Target, a bacterial ADP-ribose pyrophosphatase: MSAREGRAEGGRPRRQGPCGSGGPRRVEVLEKTRVYEGFMSLDRAVVRYERYDGTMSPPVSRLTLERGDAVGVLLYDPVRDQVVLVEQFRYPAYAAGEPGWLIEIVAGTVQAGLDPLEVARAEVREEAGYEVEELEPLASCFLSPGGSSERVHIYLGRIAVDERRWPGGGLAGEGEETRLCLLGRQEALQRVREGAIADAKTIIALLTAFGWRPAAPSTRPS

Starting nanobody, numbered sequentially along its chain: QLQLVESGGGLVQAGGSMRLSCAASRNIINYVMGWHRQAPGKQRELVAKIYKKRILYADSVKGRFTISRDNTKNTVYLQMNSLKVEDTAVYYCAATDLPTFKEYWGQGTQVTVSS

The two are predicted to dock like this:
């Protein structure tokens, strides 16, 4: 595997700017091997990267869980002030010592070549049973960049809870089973505060859509 | 600050009709607009809400009341038909700003339904 420079060469030492303001730095990928292939893929790479002092690191080994990008949709009913979430079993959470059932936004993987918004609409139909036409961007983020390349693109979809067209519950034949979880907006935010909602993409969706703010006492004179 | 002013209340016989209006001091297109009511000795209760094309009614008024909005006039209406004595209450206009969830309330208008 050949190494590559991360950018055009100018022949001068690179200077460090403030955090987040520097241009791309050099990265050399010396090896990349797929060490497991299954539902998810695991790659091992040997890389060198430019250190903050302008020198290159020694070769270091990194594992990456490769599973592509995902979309997530927070479903909100503005007239009822309610969110529609899904509950599903997550073995990694169980393995980490939790019960394993998590409350999450609707989500799914974006297969190569597909429009992320059409994937999001399809996932909402399949998992929750709603048609959603307008999707408002909330956030895009890496979920766990220390070990995974997965980026999630999170949207807000406005619905009416009583206009569900399909049963939801996930796709048959994929081993998925989900249950709808209907919560008031304030209850959902309280569950985030209490740790009862512990899925990162769901926490991000709720906080970006509704703001992280405890209910404040009224200060109006009476 | 959004201000809401209700009008159209008064005395009406049972079986009659009445239309309430709520004039807003600014554009209301992105607000959840609604009507609530409070009868003497009772807690305030939801009557209806509207957000764009989405409408919610309390069960006690379904089929008799219609909420609507005119965004060009920044006004929300409550058409009340087949009125009953138990509809007697002070009716309040309310607005919720979706980005902030701040609530705004009008002063209320009395509706009295006589037998």
């Amino acid at each position: 595997m050949s190494a590559r420079e991360g950018r055009a060469e100018g022949g001068r030492p690179r200077r460090q700017g403030p955090c987040g303001s520097g241009g791309p730095r050099r990265v050399e990928v010396l090896e990349k091997t797929r060490v497991y292939e299954g539902f998810m893929s695991l790659d091992r790479a040997v890389v060198r990267y430019e250190r903050y002092d302008g020198t290159m690191s020694p070769p270091v080994s990194r594992l990456t869980l490769e599973r592509g990008d995902a979309v997530g949709v927070l479903l909100y009913d503005p007239v009822r002030d309610q969110v529609v979430l899904v509950e599903q079993f997550r073995y990694p959470a169980y393995a980490a010592g939790e019960p394993g059932w998590l409350i999450e936004i609707v989500a799914g993987t974006v297969q190569a070549g597909l429009d992320p918004l059409e994937v999001a609409r399809a996932e909402v139909r399949e998992e929750a049973g709603y048609e959603v036409e307008e999707l408002e961007p909330l956030a895009s983020c890496f979920l766990s960049p220390g070990g995974s390349s997965e980026r999630v693109h999170i949207y807000l979809g406005r619905i009416a809870v009583d206009e569900r067209r399909w049963p939801g519950g996930g796709l048959a034949g994929e081993g998925e089973e989900t249950r709808l979880c209907l919560l008031g907006r304030q209850e959902a935010l309280q569950r985030v505060r209490e740790g009862a909602i512990a899925d990162a993409k769901t926490i991000i969706a709720l906080l970006t859509a509704f703001g992280w703010r405890p209910a404040a006492p009224s200060t109006r004179p009476s | 600050q959004l201000q809401l002013v209700e009008s159209g209340g008064g005395l009406v016989q049972a079986g009659g009709s009445m239309r309430l209006s709520c004039a807003a001091s600014r554009n209301i297109i992105n607000y959840v607009m609604g009507w609530h009511r409070q009868a003497p000795g009772k807690q305030r209760e939801l009557v209806a809400k509207i957000y764009k094309k989405r409408i919610l009614y309390a069960d006690s008024v379904k089929g008799r009341f219609t909420i609507s909005r005119d965004n060009t006039k920044n006004t929300v209406y409550l058409q009340m038909n087949s009125l009953k004595v138990e509809d007697t209450a002070v009716y309040y206009c309310a607005a919720t700003d979706l980005p902030t969830f701040k609530e705004y309330w009008g002063q209320g208008t009395q509706v009295t339904v006589s037998s």

Nothing here was measured: all structures and effects on binding are a model's predictions.

## Mutant 1: R54S

Binder R54, in CDR2, lies against target R158 and I159 and hydrogen-bonds to the R158 backbone. With serine here, the nanobody is predicted to bind better, and it becomes the current lead. The pose shifts, and S54 rests on target V79. The shorter side chain may allow a fit worth more than the lost hydrogen bond.

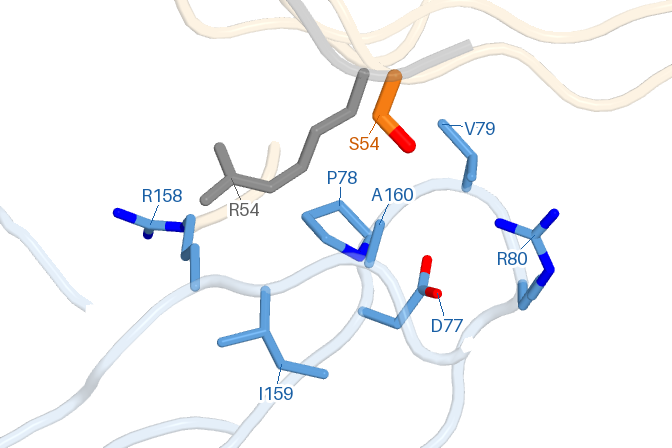
R54S near target V79, R158 and I159, with the old side chain gray, the new one orange and target residues blue. Only one of the repeated predictions is pictured each time, with dashes for its possible hydrogen bonds; the description keeps to bonds found in a majority of the models.

## Mutant 2: P99S + K102E

In the binder's CDR3, P99 only grazes target A209, and K102 makes no lasting contact. The pair is predicted to improve binding, and both edits are carried forward. Neither new residue steadily touches the target, so contacts do not explain the gain.

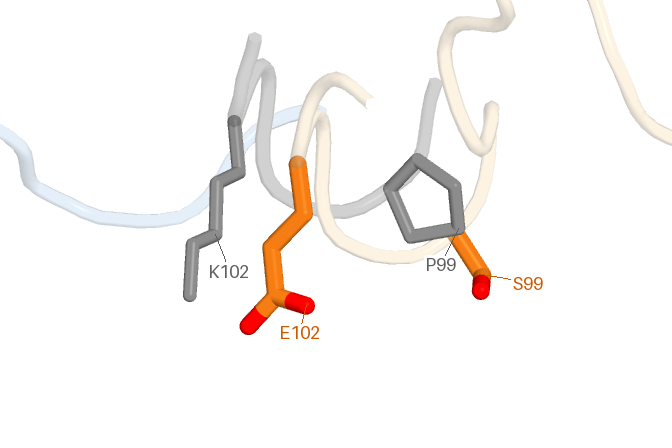
P99S + K102E, with no target residue near enough to draw.

## Mutant 3: V32M + K49W

Binder V32, in CDR1, sits against target loop residues P78 and V79, and binder K49, in CDR2, also meets V79. Predicted binding is far weaker than for the current lead. The mutant cannot be placed reliably on the target. Larger side chains may crowd this loop, though either edit could be responsible.

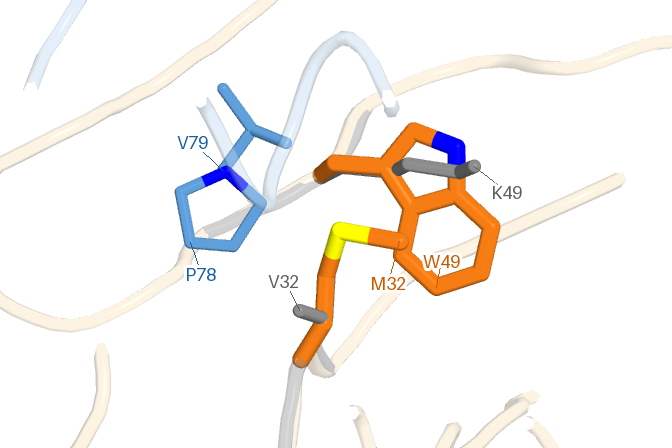
V32M + K49W, laid onto the current lead's pose beside target P78 and V79.

## Mutant 4: I55E + L56F

Binder I55 just brushes target R80, while its CDR2 neighbour L56 lies against target V79 and R80. This mutant is predicted to bind worse and is dropped. E55 and F56 keep the same contacts, which leaves the loss unexplained. Notice that a glutamate near an arginine does not automatically form a salt bridge.

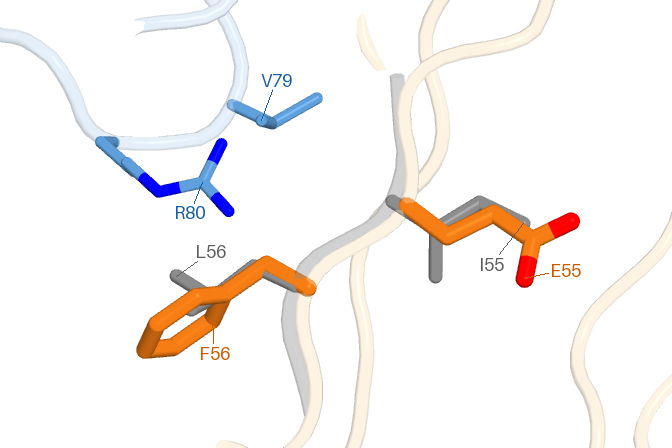
I55E + L56F beside target V79 and R80, with the old binder laid onto the new pose.

## Mutant 5: I50Y + S54R

Binder S54 rests on target V79, which binder I50 hardly reaches. The edits are predicted to impair binding severely. Y50 stays marginal, R54 meets target V79 and I159, and the pose shifts. A salt bridge between binder K52 and target E134 is also lost. Arginine again seems a poor fit at 54, although the tyrosine may contribute.

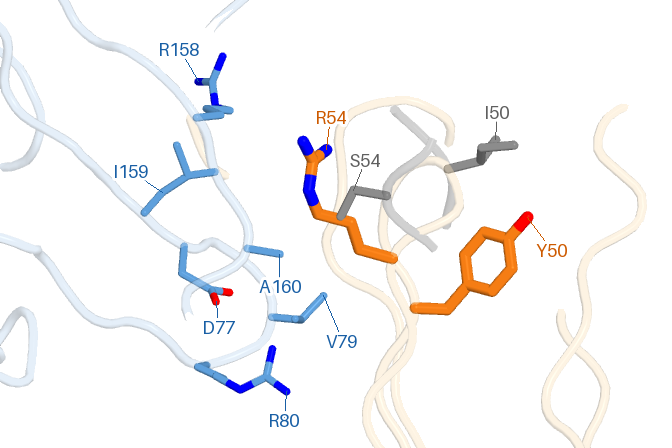
I50Y + S54R near target V79, R158 and I159.

## Mutant 6: I55L + T100R

Binder I55 skims target R80, and binder T100, in CDR3, hydrogen-bonds through its backbone to target R213. Predicted binding is weaker, so the current lead stands. L55 lightly touches target V79 and R80, while R100 loses the hydrogen bond and only grazes target A215. Repulsion between the arginines could displace CDR3, which is one way a side-chain edit can break a backbone bond.

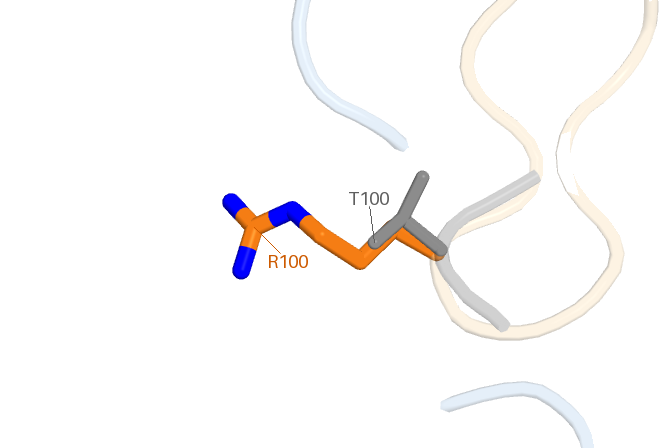
T100R, with the old binder laid onto the new pose and no target residue near enough to draw.

## Mutant 7: L98V + T100E

Binder L98, in CDR3, spans target P78 and R158, and binder T100 has its backbone bond to target R213. The mutant is predicted to bind far worse. V98 keeps only R158, E100 scarcely reaches R213, and binder V32 and S54 both lose target V79. Valine may be too short to hold the interface together, but its effect cannot be separated from the glutamate's.

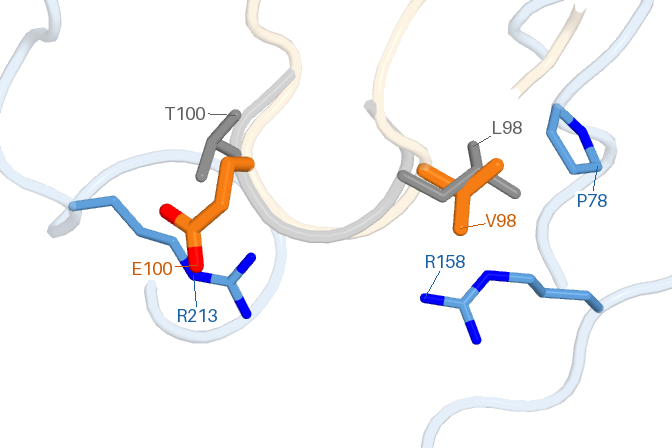
L98V + T100E near target P78, R158 and R213, with the old binder laid onto the new pose.

## Mutant 8: V32D

Binder V32 makes nonpolar contact with target P78 and V79. With this edit alone, predicted binding is far weaker, and no dependable pose emerges. The likely reason is that aspartate must shed water to sit here, and the side chains of proline and valine offer its charge nothing in return.

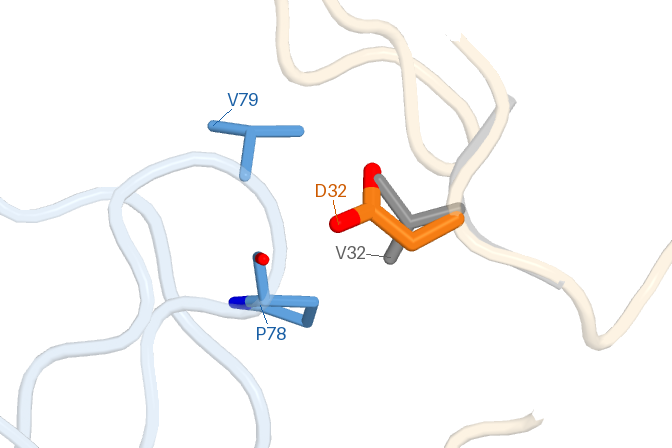
V32D, laid onto the current lead's pose beside target P78 and V79.

## Mutant 9: S54G + T100V

Binder S54 leans on target V79, and the backbone of binder T100 bonds to target R213. Replacing both is predicted to impair binding greatly. In a shifted pose, G54 only brushes target V79 and A160, and V100 has no lasting contact. Either loss could matter, so the earlier gain with serine does not establish that smaller is always better at 54.

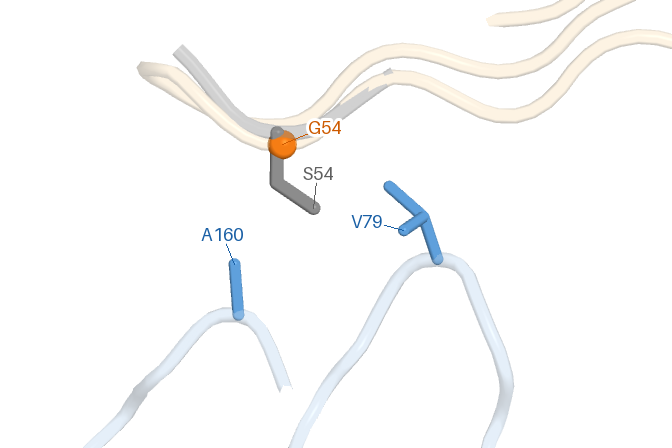
S54G beside target V79 and A160, with the old binder laid onto the new pose.

## Mutant 10: L98Y + F101W

Binder L98 contacts target P78 and R158, while binder F101 nestles against target Y76, R185 and F210. The resulting nanobody is predicted to bind far worse. Its placement is too uncertain to assign contacts. Both edits add bulk, which suggests that at least one site has little spare room.

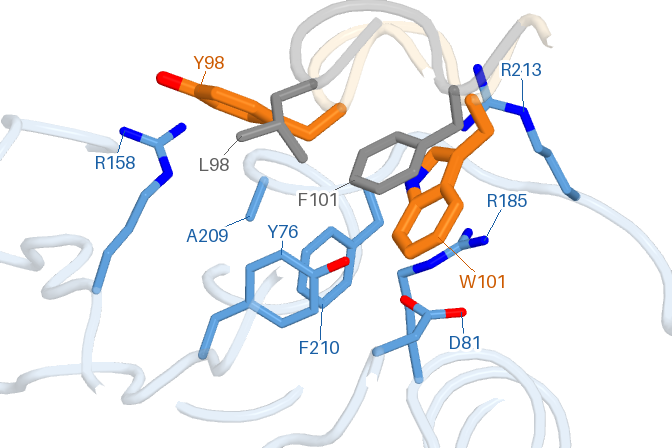
L98Y + F101W, laid onto the current lead's pose near target Y76, R158, R185 and F210.

## Mutant 11: K49P + I55D

Binder K49 lies against target V79, and binder I55 is at the fringe of target R80. Predicted binding is weaker. P49 still meets V79, and D55 gains a salt bridge with R80, but binder V32 and S54 lose their contact with V79. Proline may distort the nearby backbone, costing more in packing than the new charge pair returns.

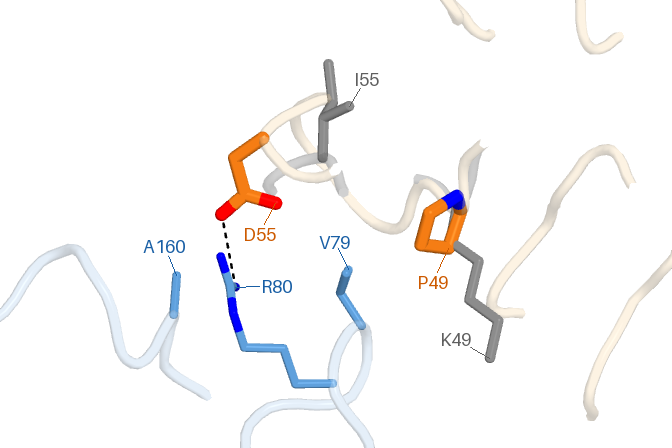
K49P + I55D near target V79, R80 and A160, with the old binder laid onto the new pose.

## Mutant 12: L98Y + F101Y

Binder L98 sits on target P78 and R158, and binder F101 on target Y76, R185 and F210. The two tyrosines are predicted to impair binding severely, and no trustworthy pose results. L98Y is shared with mutant 10 and is a natural suspect. It is not tested alone, however, and the added hydroxyl at 101 could also be unwelcome.

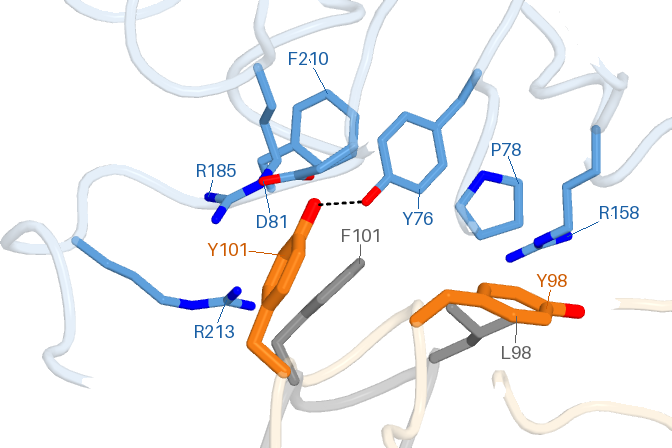
L98Y + F101Y near target Y76, P78, R158, R185 and F210.

## Mutant 13: Y31D + S54N

Binder Y31, in CDR1, has no steady partner on the target, while binder S54 touches target V79. This mutant is predicted to bind better and becomes the current lead. D31 likewise makes no steady contact. N54 rests on target V79 and A160 and hydrogen-bonds to target D77, R80 and the I159 backbone. Its amide, both donor and acceptor, plausibly explains the gain, though Y31D may contribute.

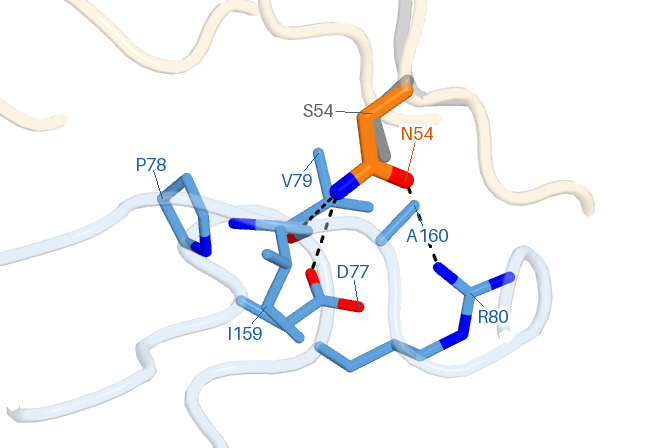
S54N among target D77, V79, R80, I159 and A160.

## Mutant 14: V32P + N54D

Binder V32 covers target P78 and V79, and binder N54 bonds to target D77, R80 and I159. Predicted binding is far weaker than for the current lead. P32 retains only P78. D54 trades the hydrogen bonds for a salt bridge with R80 and sits close to the negative D77, while binder K52 loses target E134. Charge repulsion and poorer packing may both be at work.

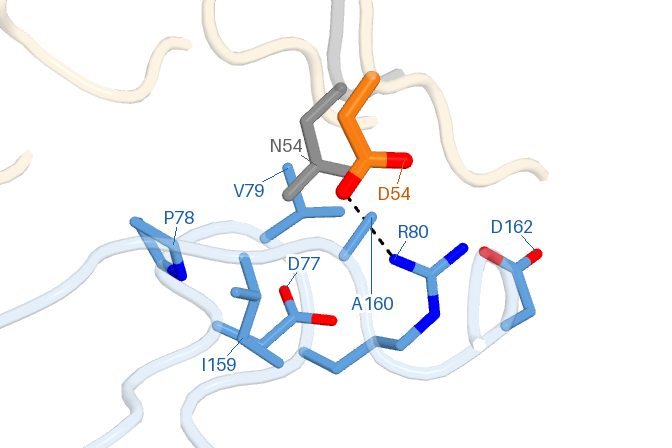
N54D among target D77, V79, R80 and A160.

## Mutant 15: V32Q + T100Y

Binder V32 lies on target P78 and V79, and in the current lead T100 only skims target R213. The mutant is predicted to bind far worse. Q32 keeps V79 but loses P78, while Y100 settles against target R213 and P214. A longer, polar residue probably suits position 32 poorly, although the tyrosine's own effect is unknown.

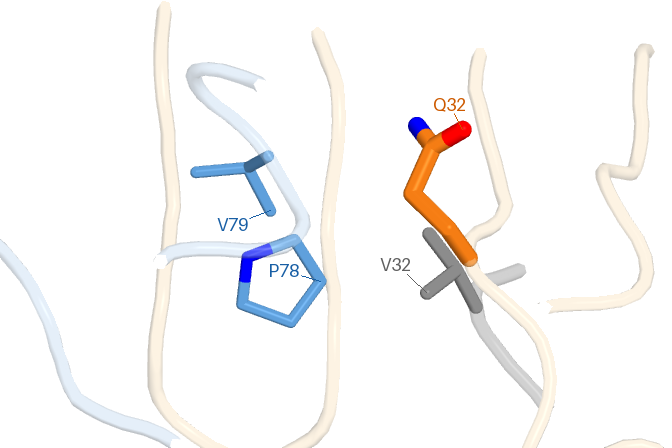
V32Q beside target P78 and V79.

## The design and its target

The best design is mutant 13, which differs from the start by Y31D + R54N + P99S + K102E. It is predicted to bind far better than the starting nanobody, with a confidently modelled interface.

Its sequence: QLQLVESGGGLVQAGGSMRLSCAASRNIINDVMGWHRQAPGKQRELVAKIYKKNILYADSVKGRFTISRDNTKNTVYLQMNSLKVEDTAVYYCAATDLSTFEEYWGQGTQVTVSS

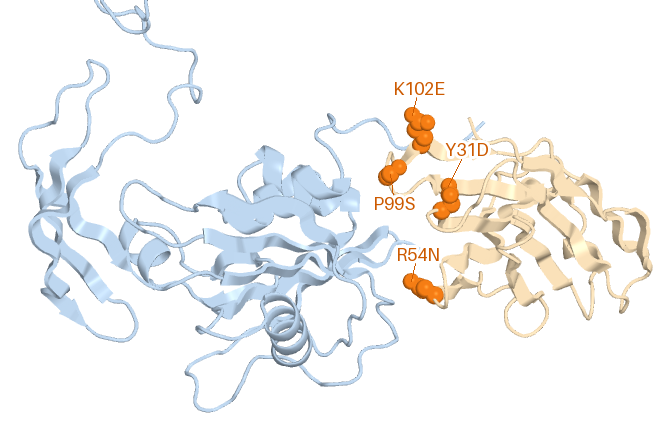
The whole final complex, with the target pale blue, the binder pale orange and side chains that differ from the start as orange spheres.

The predictions favor a binder that surrounds the target's P78–R80 loop, using V32, K49, Y51, L56 and L98, with Y51 and L98 also reaching target R158. They favor a compact, nonpolar valine at binder position 32, leucine at 98, and phenylalanine at 101 against target Y76, R185 and F210. The preferred polar contacts come from a neutral amide at 54, linking target D77, R80 and the I159 backbone, and a positive side chain at 52 facing target E134.

The same predictions, mostly from paired edits, argue against charge, polarity, extra bulk or proline at 32, against arginine, glycine or aspartate at 54, and against enlarging 98 and 101 together. They also favor keeping the packing around target P78 and V79 over trading it for a new salt bridge.